Designing a minibinder against the bacterial outer membrane lipoprotein Blc

The surface of Blc that this binder covers is made of strands and neighboring loops. It offers a hydrophobic patch of phenylalanines, prolines and alanines, bordered by tyrosines and charged side chains.

Target sequence: MLKLVATLAIASTTMVFLSACSSAPDNPLPRPESVDLQRFMGDWYVIGFIPLPPESEAHNGIENYRLGDDGRIYTTYTFNKGSFDGPVKRYTPEATVVEGSDGTAWKMQFLWPFAADYRIAYVTSDYRETIIARPSRDYVWLMSRDPGMSDARYQSYVQRIEDMGYDVSEFRRQPQQPLNER

Starting binder: EEEEEEEPIDVDDAMVEAFINKFMDDEDEFENYSDEEIEKFVEESFPKVKKYLSQGRPTKAWEFLYEKFLKLR

Modelled complex:
């Protein structure tokens, strides 16, 4: 009578393999392997977004990041509201980098202990274009070191944002003037 | 998905008031309102802001404050 012990061993190996596959989140945001925080600092022009309500009428939006000696990221977001000549709005939230995230996950503080989750979902190897996203897919920002972006490159980013799980019908350009017209 | 990462937070009244005050400090147009109008805005906002903050949903609390602020106009 042939023993079926070998068959049970094969089944056990299969279960281990399946268990490893099931631990992954269903739709995680992409991320780079790491972010060099010093290279990520400085000015970013907001090219396109799904905006938070206060920024929905933003023009010439600029995000500035500065890494403090305390390891916090000090942010300054400015824009003209309603038109290029509209009143300047300024927001200065602070962020901390999530331990173990290799610089890709930030907590943006409203007021301690209340914070929002931000992710650097994409950055070019030259650190000139980036996508900031949220795990919930509620808001997203396409940012560049230059205020202009060709339509073809913009549309390639719209596709990338859609591939992240966003409803891109809500994604739109933020108006940005060339630097010589400001 | 994102709601499962919303861990409840034990939030006292002082924390709720501080959150609303931070919102109003960020919006300089509140300088144009009387103390009575500001007090009413805080009182009316408080229950829903406390609920959102206690759910670990500060972005929702802030969106609610902004929507309510727009209705003052």
């Amino acid at each position: 009578m042939l023993k079926l012990v070998a068959t049970l061993a094969i089944a056990s190996t299969t279960m281990v393999f399946l268990s490893a596959c099931s631990s992954a989140p269903d739709n995680p945001l992409p991320r780079p392997e790491s972010v060099d925080l010093q290279r990520f600092m400085g000015d970013w022009y907001v090219i396109g977004f799904i905006p938070l309500p206060p920024e929905s009428e933003a023009h010439n939006g600029i995000e500035n990041y500065r890494l403090g000696d305390d390891g916090r990221i000090y942010t300054t977001y400015t824009f003209n509201k309603g038109s290029f000549d509209g009143p300047v709005k300024r927001y200065t939230p602070e962020a901390t980098v999530v331990e173990g995230s290799d610089g890709t996950a930030w907590k943006m503080q409203f007021l301690w202990p209340f914070a929002a989750d931000y992710r650097i979902a994409y950055v070019t190897s030259d650190y000139r274009e980036t996508i900031i996203a949220r795990p919930s897919r509620d808001y997203v920002w396409l940012m560049s070191r230059d205020p202009g972006m060709s339509d073809a490159r913009y549309q390639s980013y719209v596709q990338r944002i859609e591939d992240m799980g966003y409803d891109v019908s809500e994604f739109r350009r933020q108006p940005q003037q060339p630097l010589n017209e400001r | 998905e994102e709601e499962e990462e919303e861990e409840p937070i034990d939030v006292d009244d002082a924390m709720v008031e501080a959150f609303i005050n931070k919102f109003m400090d960020d919006e300089d147009e509140f300088e144009n309102y009387s103390d009575e109008e500001i007090e009413k805005f805080v009182e009316e906002s408080f229950p829903k802001v406390k609920k959102y903050l206690s759910q670990g949903r500060p972005t929702k609390a802030w969106e609610f404050l902004y929507e309510k602020f727009l209705k003052l106009r």

The binder has 73 residues, with an acidic N-terminal loop followed by four helices. At the start, its Ile9, Val11, Met15, Phe19, Leu53 and Pro58 gather around target Phe114. Each candidate edits the baseline, meaning the best binder so far, and is compared with it. All structures and effects on binding here are computed, and none has been tested experimentally.

1. Glu1Asn/Glu5Asp/Tyr66Trp changes two loop residues without steady contacts and a helix 4 tyrosine lying against target Pro53 and Pro54. When these edits are modeled, the complex is stabilized, and they enter the baseline. Trp66 keeps both prolines, Asn1 grazes target Pro135 and Ser136, and Asp5 forms a salt bridge with target Lys107, though near the like-charged target Asp117. The bridge or the broader ring may help, but their effects cannot be separated.

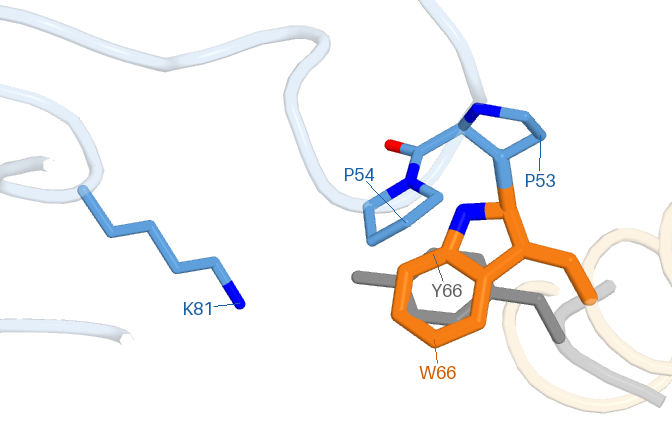
Tyr66Trp is shown with the old side chain gray, the new one orange, and target Pro53, Pro54 and Lys81 blue. The close-ups each come from a single predicted structure, whose polar contacts are dashed; the discussion ignores those that don't recur across predictions.

2. Asn1Glu/Met15His alters the residue grazing target Pro135 and Ser136 and a helix 1 methionine resting on target Pro113 and Phe114. The model suggests that affinity ends up far lower, so the baseline stays. Glu1 has no steady partner, His15 retains only target Phe114, and binder Pro58 loses target Phe110. A rigid, polar imidazole may suit this hydrophobic cluster poorly, although the reversal at position 1 could contribute.

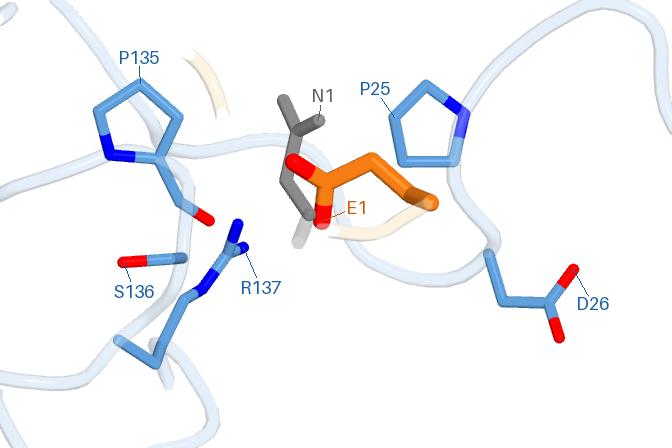
Asn1Glu is shown with target Pro25, Asp26, Pro135, Ser136 and Arg137.

3. Phe19Tyr/Pro58Leu changes residues in helices 1 and 4 that both touch target Phe110 and Phe114. Introducing the pair is predicted to lower binding sharply, and it is dropped. No reliable bound arrangement emerges, so there are no contacts to interpret. A buried hydroxyl or an oversized leucine might disrupt the fit.

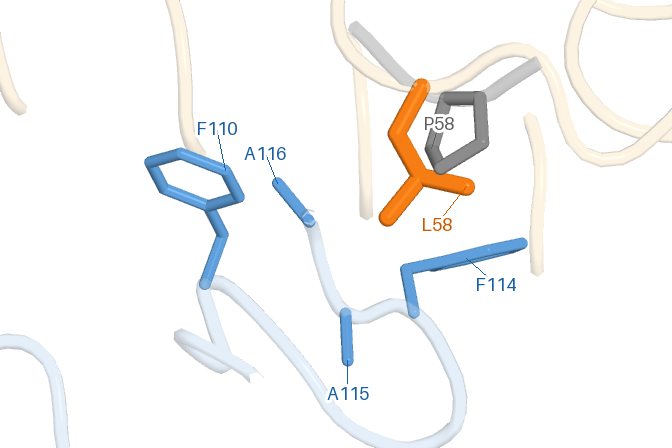
Pro58Leu appears with target Phe110, Phe114, Ala115 and Ala116.

4. Glu6Gln/Pro58Val replaces a loop glutamate lacking steady contacts and the same proline on target Phe110 and Phe114. Were the binder to take on both, the expected result would be a large improvement in binding, so this becomes the baseline. Gln6 hydrogen bonds to the backbone of target Pro113 and Ala115, while Val58 sits against target Phe114 and Ala115. Binder Asp5 gains hydrogen bonds to target Lys107 and Asp117, plus packing on target Ala116. Together the edits probably seat the loop more closely along the target strand.

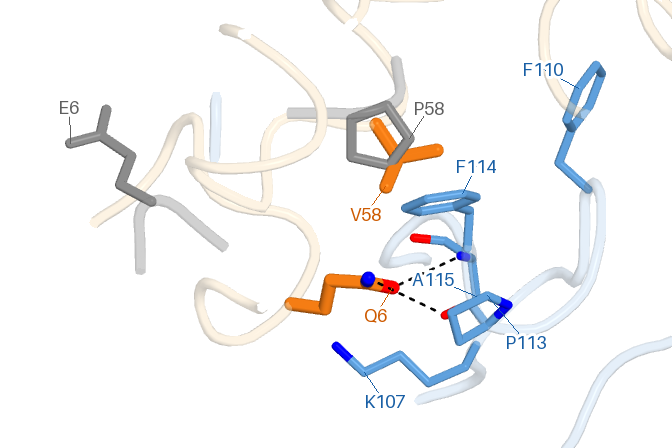
Pro58Val and Glu6Gln appear with target Lys107, Phe110, Pro113, Phe114 and Ala115.

5. Gln6Val/Phe19Arg/Thr59Ala replaces that backbone-binding glutamine, the ring on target Phe110 and Phe114, and a helix 4 threonine touching target Arg134 and Tyr139. Due to these edits, the predicted interaction is severely undermined, and none is kept. The binder cannot be placed with confidence. Putting a charge into the hydrophobic cluster is a plausible cause, as is removing side chains that form hydrogen bonds.

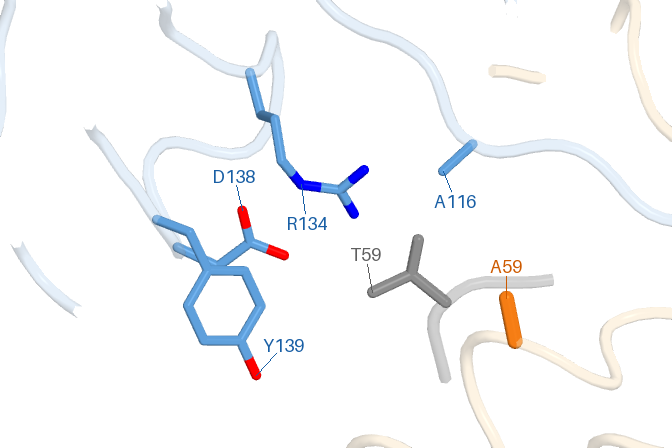
Thr59Ala is shown with target Ala116, Arg134, Asp138 and Tyr139.

6. Asp5Ala/Glu27Lys/Leu53Lys changes the aspartate now paired with target Arg134, a loop glutamate bonded to target Lys89 and Tyr91, and a helix 3 leucine on target Phe114. When this set is modeled, the complex is greatly destabilized, and the baseline stands. The binder's position becomes uncertain. Removing two salt bridges while placing lysine against a hydrophobic patch could explain the loss.

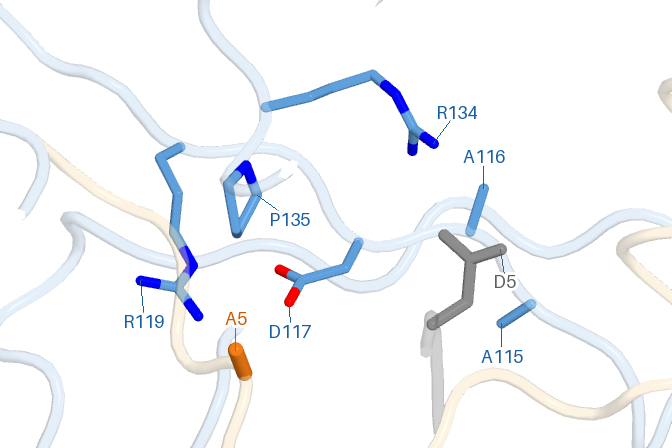
Asp5Ala, laid onto the earlier design's pose, appears with target residues including Ala116, Asp117 and Arg134.

7. Trp62Leu/Arg73Leu replaces a helix 4 tryptophan touching target Leu52, Pro53, Pro54 and Phe110, and the terminal arginine near target Lys81. The model suggests that affinity is higher than before, and both edits are carried forward. Leu62 touches only target Phe110, and Leu73 has no steady contact. Relief of charge repulsion or an easier fit for the smaller side chain may outweigh the lost packing.

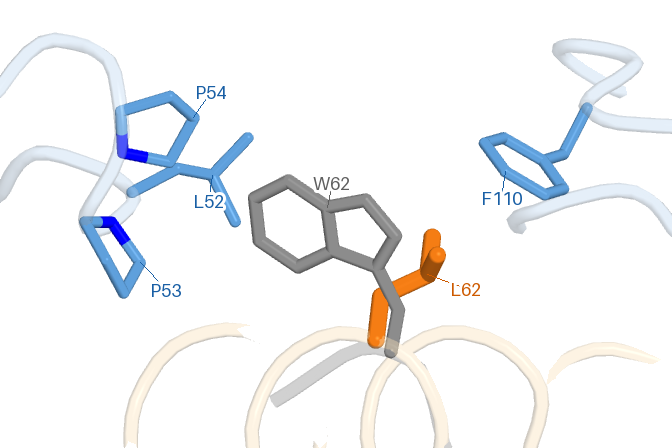
Trp62Leu is shown with target Leu52, Pro53, Pro54 and Phe110.

8. Phe46Leu/Lys68Leu alters positions in helices 3 and 4 that have no lasting contact with Blc. Introducing them is expected to leave binding about the same, and the baseline is retained. Neither leucine engages the target, which probably explains the indifference.

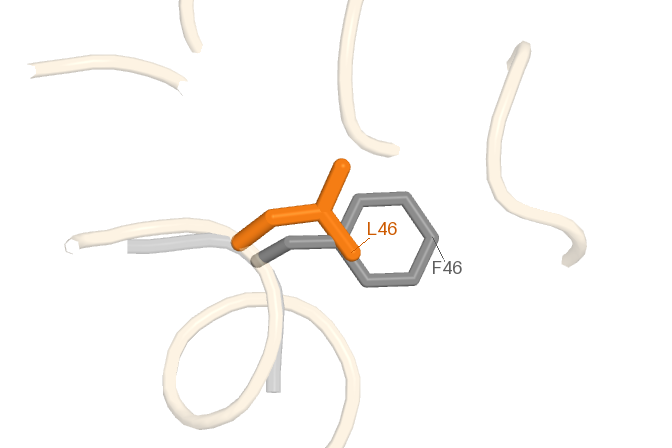
Phe46Leu is shown with no target residue close enough to draw.

9. Gln55Glu/Thr59Val changes a helix 3 residue without steady contacts and the threonine that hydrogen bonds to target Arg134 and touches target Tyr139. Were the binder to adopt them, predicted binding would hardly change, so neither is kept. Glu55 finds no partner, while Val59 lies against target Ala116, Arg134 and Tyr139. Valine has nearly threonine's shape, and its packing may offset the missing hydrogen bond.

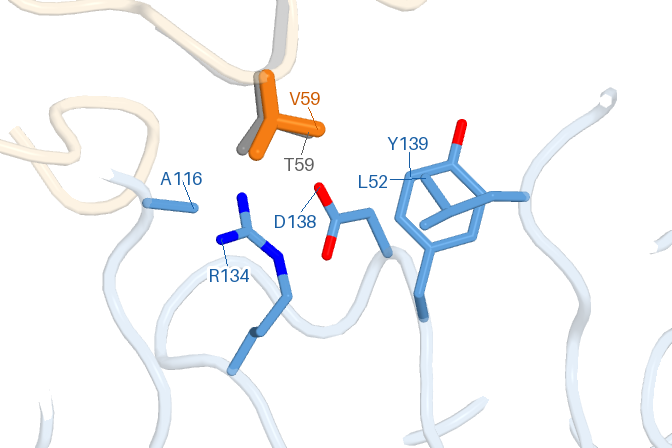
Thr59Val appears with target Leu52, Ala116, Arg134, Asp138 and Tyr139.

10. Met15Gln/Asn32Gly/Thr59Val edits the methionine on target Pro113 and Phe114, a helix 2 residue off the interface, and the threonine bonded to target Arg134. With these edits, the modeled interaction is essentially undisturbed, and the baseline stays. Val59 packs as in candidate 9, Gly32 makes no steady contact, and Gln15 keeps only target Phe114. Losing target Pro113 therefore seems insufficient to explain candidate 2, and flexible glutamine may fit where histidine struggles.

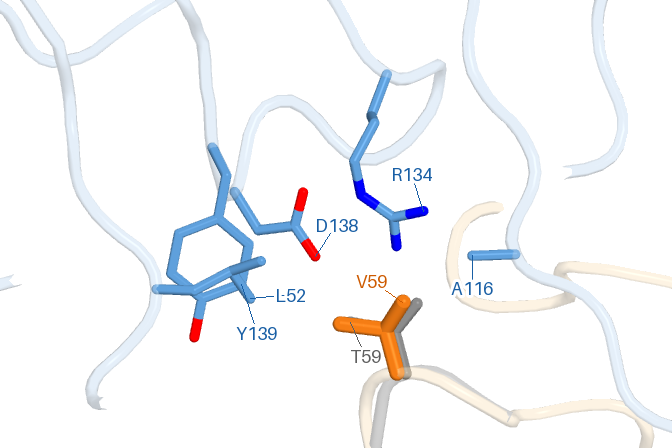
Thr59Val is shown with target Leu52, Ala116, Arg134, Asp138 and Tyr139.

11. Ser45Ala/Phe69Leu changes residues in helices 3 and 4, neither in steady contact with the target. When the pair is modeled, the complex is largely unaffected, and the edits are set aside. The replacements also stay off the interface, so they presumably have little to influence.

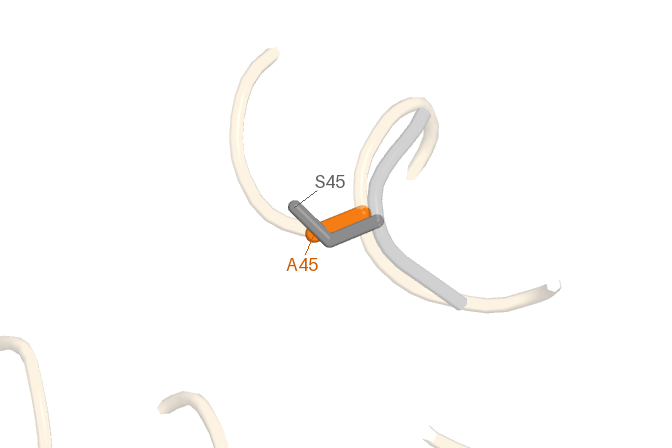
Ser45Ala is shown with no target residue near enough to include.

12. Gln6Leu/Asp26Gln replaces the glutamine bonded to the backbone of target Pro113 and Ala115, and a helix 1 aspartate brushing target Phe110. The model suggests that affinity is lower, so the baseline holds. Gln26 rests more fully on target Phe110, but Leu6 only skims target Lys107 and Pro113 through Ala115. Leucine's side chain cannot form hydrogen bonds, which likely costs more than the added packing returns.

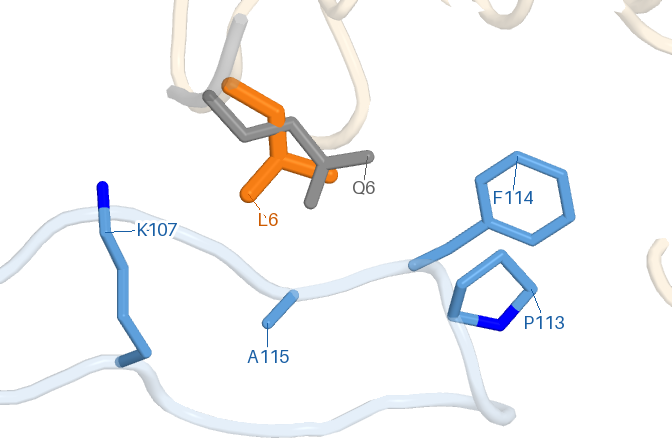
Gln6Leu appears with target Lys107, Pro113, Phe114 and Ala115.

13. Glu2Asp/Glu63Gln alters a loop residue sharing a backbone hydrogen bond with target Ser136, and a helix 4 glutamate that touches target Tyr139 near target Asp138. Introducing both is predicted to lower binding, and they are dropped. Asp2 loses its contact, although binder Glu3 now touches target Ser136. Gln63 keeps a hydrogen bond to target Tyr139 but loses the packing. These losses may outweigh any relief from removing a like charge.

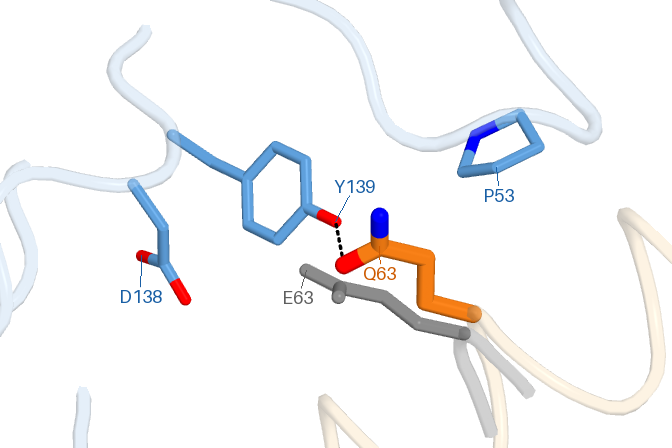
Glu63Gln is shown with target Pro53, Asp138 and Tyr139.

14. Asp5Glu/Glu27Asp lengthens the acid paired with target Arg134 and shortens the one engaging target Lys89 and Tyr91. Were the binder to take on this swap, the computed result would be a large loss of binding, so the baseline remains. Glu5 preserves the aspartate's contacts, and Asp27 keeps its salt bridge, with binder Asp28 adding another to target Lys89. However, Asp27 loses target Tyr91, and binder Glu2 loses target Ser136. Since charge is conserved, side-chain length appears to matter at one or both sites.

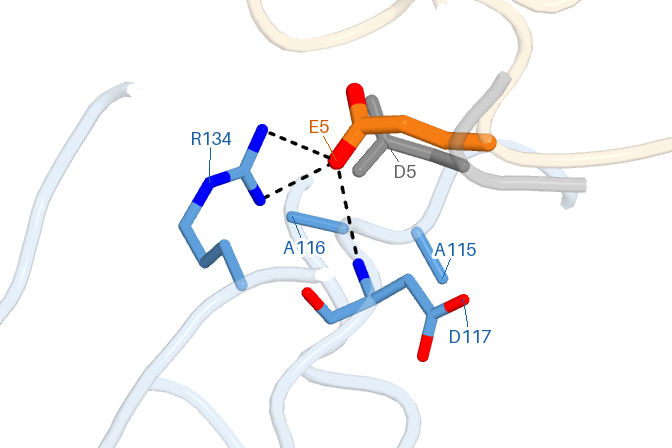
Asp5Glu appears with target Ala115, Ala116, Asp117 and Arg134.

15. Asp5Tyr/Val58Met enlarges the aspartate contacting target Lys107, Ala116, Asp117 and Arg134, and the valine on target Phe114 and Ala115. Due to these edits, the modeled interaction is strongly undermined, and both are discarded. Met58 additionally reaches target Phe110 and Ala116, but Tyr5 has no steady contact. Binder Gln6 loses its bond to target Pro113, and binder Thr59 loses its packing. Either bulky replacement could be displacing its neighbors.

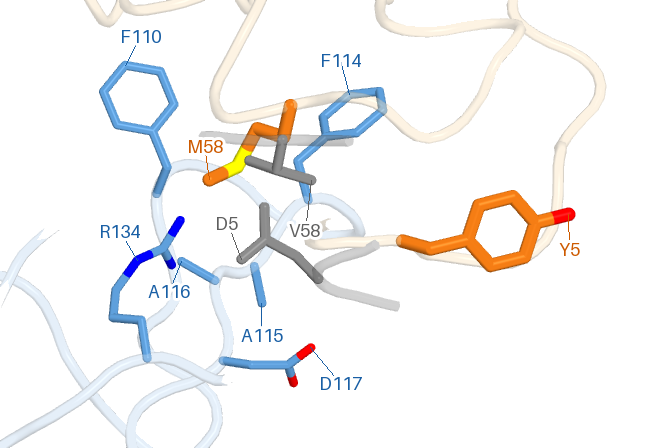
Val58Met and Asp5Tyr appear with target Phe110, Phe114, Ala115, Ala116, Asp117 and Arg134.

16. Phe19Val/Leu62Tyr shrinks the residue spanning target Phe110 and Phe114 and enlarges the leucine on target Phe110. When this is modeled, the complex is destabilized, and the baseline is kept. Val19 reaches only target Phe114, while Tyr62 merely brushes target Phe110 and Leu111. Binder Lys22 also loses target Phe110, and the loop's hydrogen bonds to target Ser136 and Pro113 disappear. Poorer coverage of target Phe110 is a likely contributor.

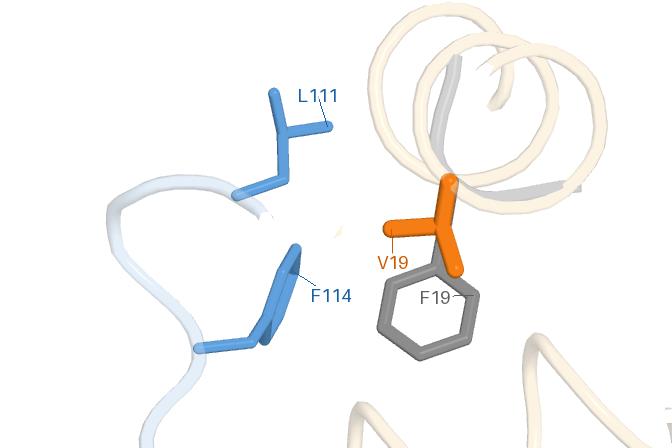
Phe19Val is shown with target Leu111 and Phe114, with the old binder laid onto the new pose.

17. Ile9Met/Met15Gln/Lys68Leu changes a loop isoleucine on target Phe114, the methionine on target Pro113 and Phe114, and a lysine off the interface. The model suggests that affinity stays about where it was, so the baseline is unchanged. Met9 touches both of those target residues, perhaps compensating as Gln15 gives up the proline, and Leu68 remains unengaged. Binder Glu2 loses its bond to target Ser136, so that bond alone seems dispensable.

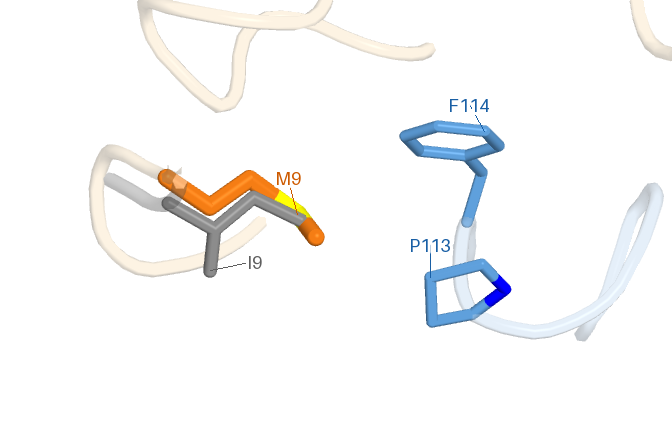
Ile9Met appears with target Pro113 and Phe114.

18. Glu2Lys/Glu27Lys reverses the charges of two loop residues, one bonded to target Ser136 and the other to target Lys89 and Tyr91. Introducing these lysines is predicted to lower binding greatly, and neither is retained. Both positions lose all steady contact. The likelier culprit is Lys27, which replaces attraction to target Lys89 with potential repulsion, although it is not tested alone.

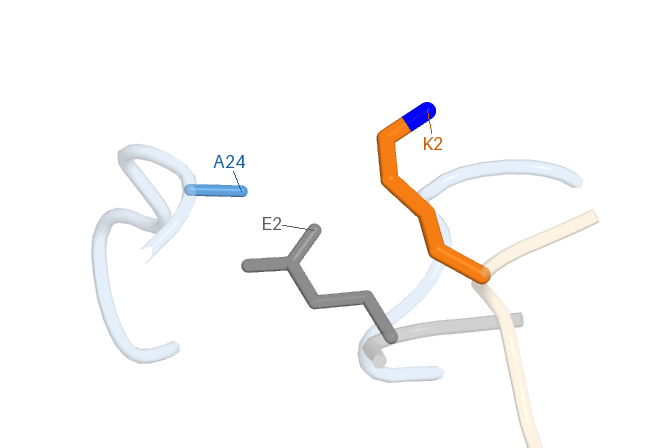
Glu2Lys is shown with target Ala24, with the old binder laid onto the new pose.

The best design overall is candidate 7, which carries Glu1Asn/Glu5Asp/Glu6Gln/Pro58Val/Trp62Leu/Tyr66Trp/Arg73Leu. It is predicted to bind far better than the starting binder, and its interface is modeled with confidence.

Final sequence: NEEEDQEPIDVDDAMVEAFINKFMDDEDEFENYSDEEIEKFVEESFPKVKKYLSQGRVTKALEFLWEKFLKLL

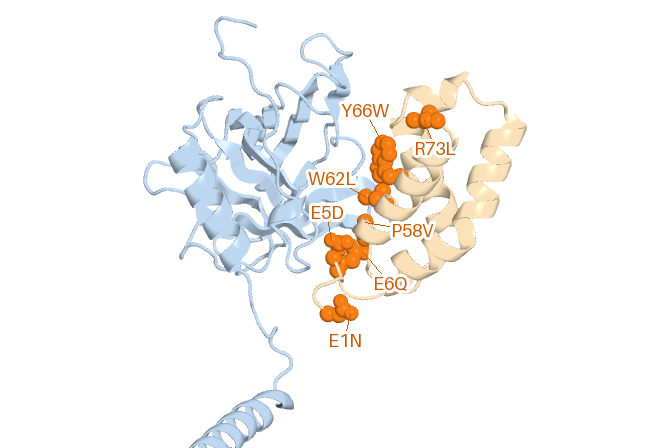
The final complex is shown with the target pale blue, the binder pale orange, and side chains that differ from the start as orange spheres.

The predictions favor a binder that covers target Phe110 and Phe114 with well-fitted hydrophobic side chains. Binder Ile9, Val11, Met15, Phe19, Leu53, Val58 and Leu62 do this, while Trp66 covers target Pro53 and Pro54. The favored combination has phenylalanine at position 19, compact valine at 58 and medium-sized leucine at 62. There is some latitude, since candidates with Met9, Gln15 or Val59 fare about as well.

Around that patch, the predictions favor polar groups with suitable reach: a short acid at binder position 5 for target Arg134, an amide at 6 for the backbone of target Pro113 and Ala115, and a longer acid at 27 for both target Lys89 and Tyr91. Binder Thr59 and Glu63 add contacts around target Arg134 and Tyr139.

The models argue against positive charges in the hydrophobic cluster or at binder position 27, bulky residues at 5 and 58, hydrophobic replacements at 6, and assuming that aspartate and glutamate are interchangeable. Because every candidate combines edits, these preferences for individual positions remain inferences.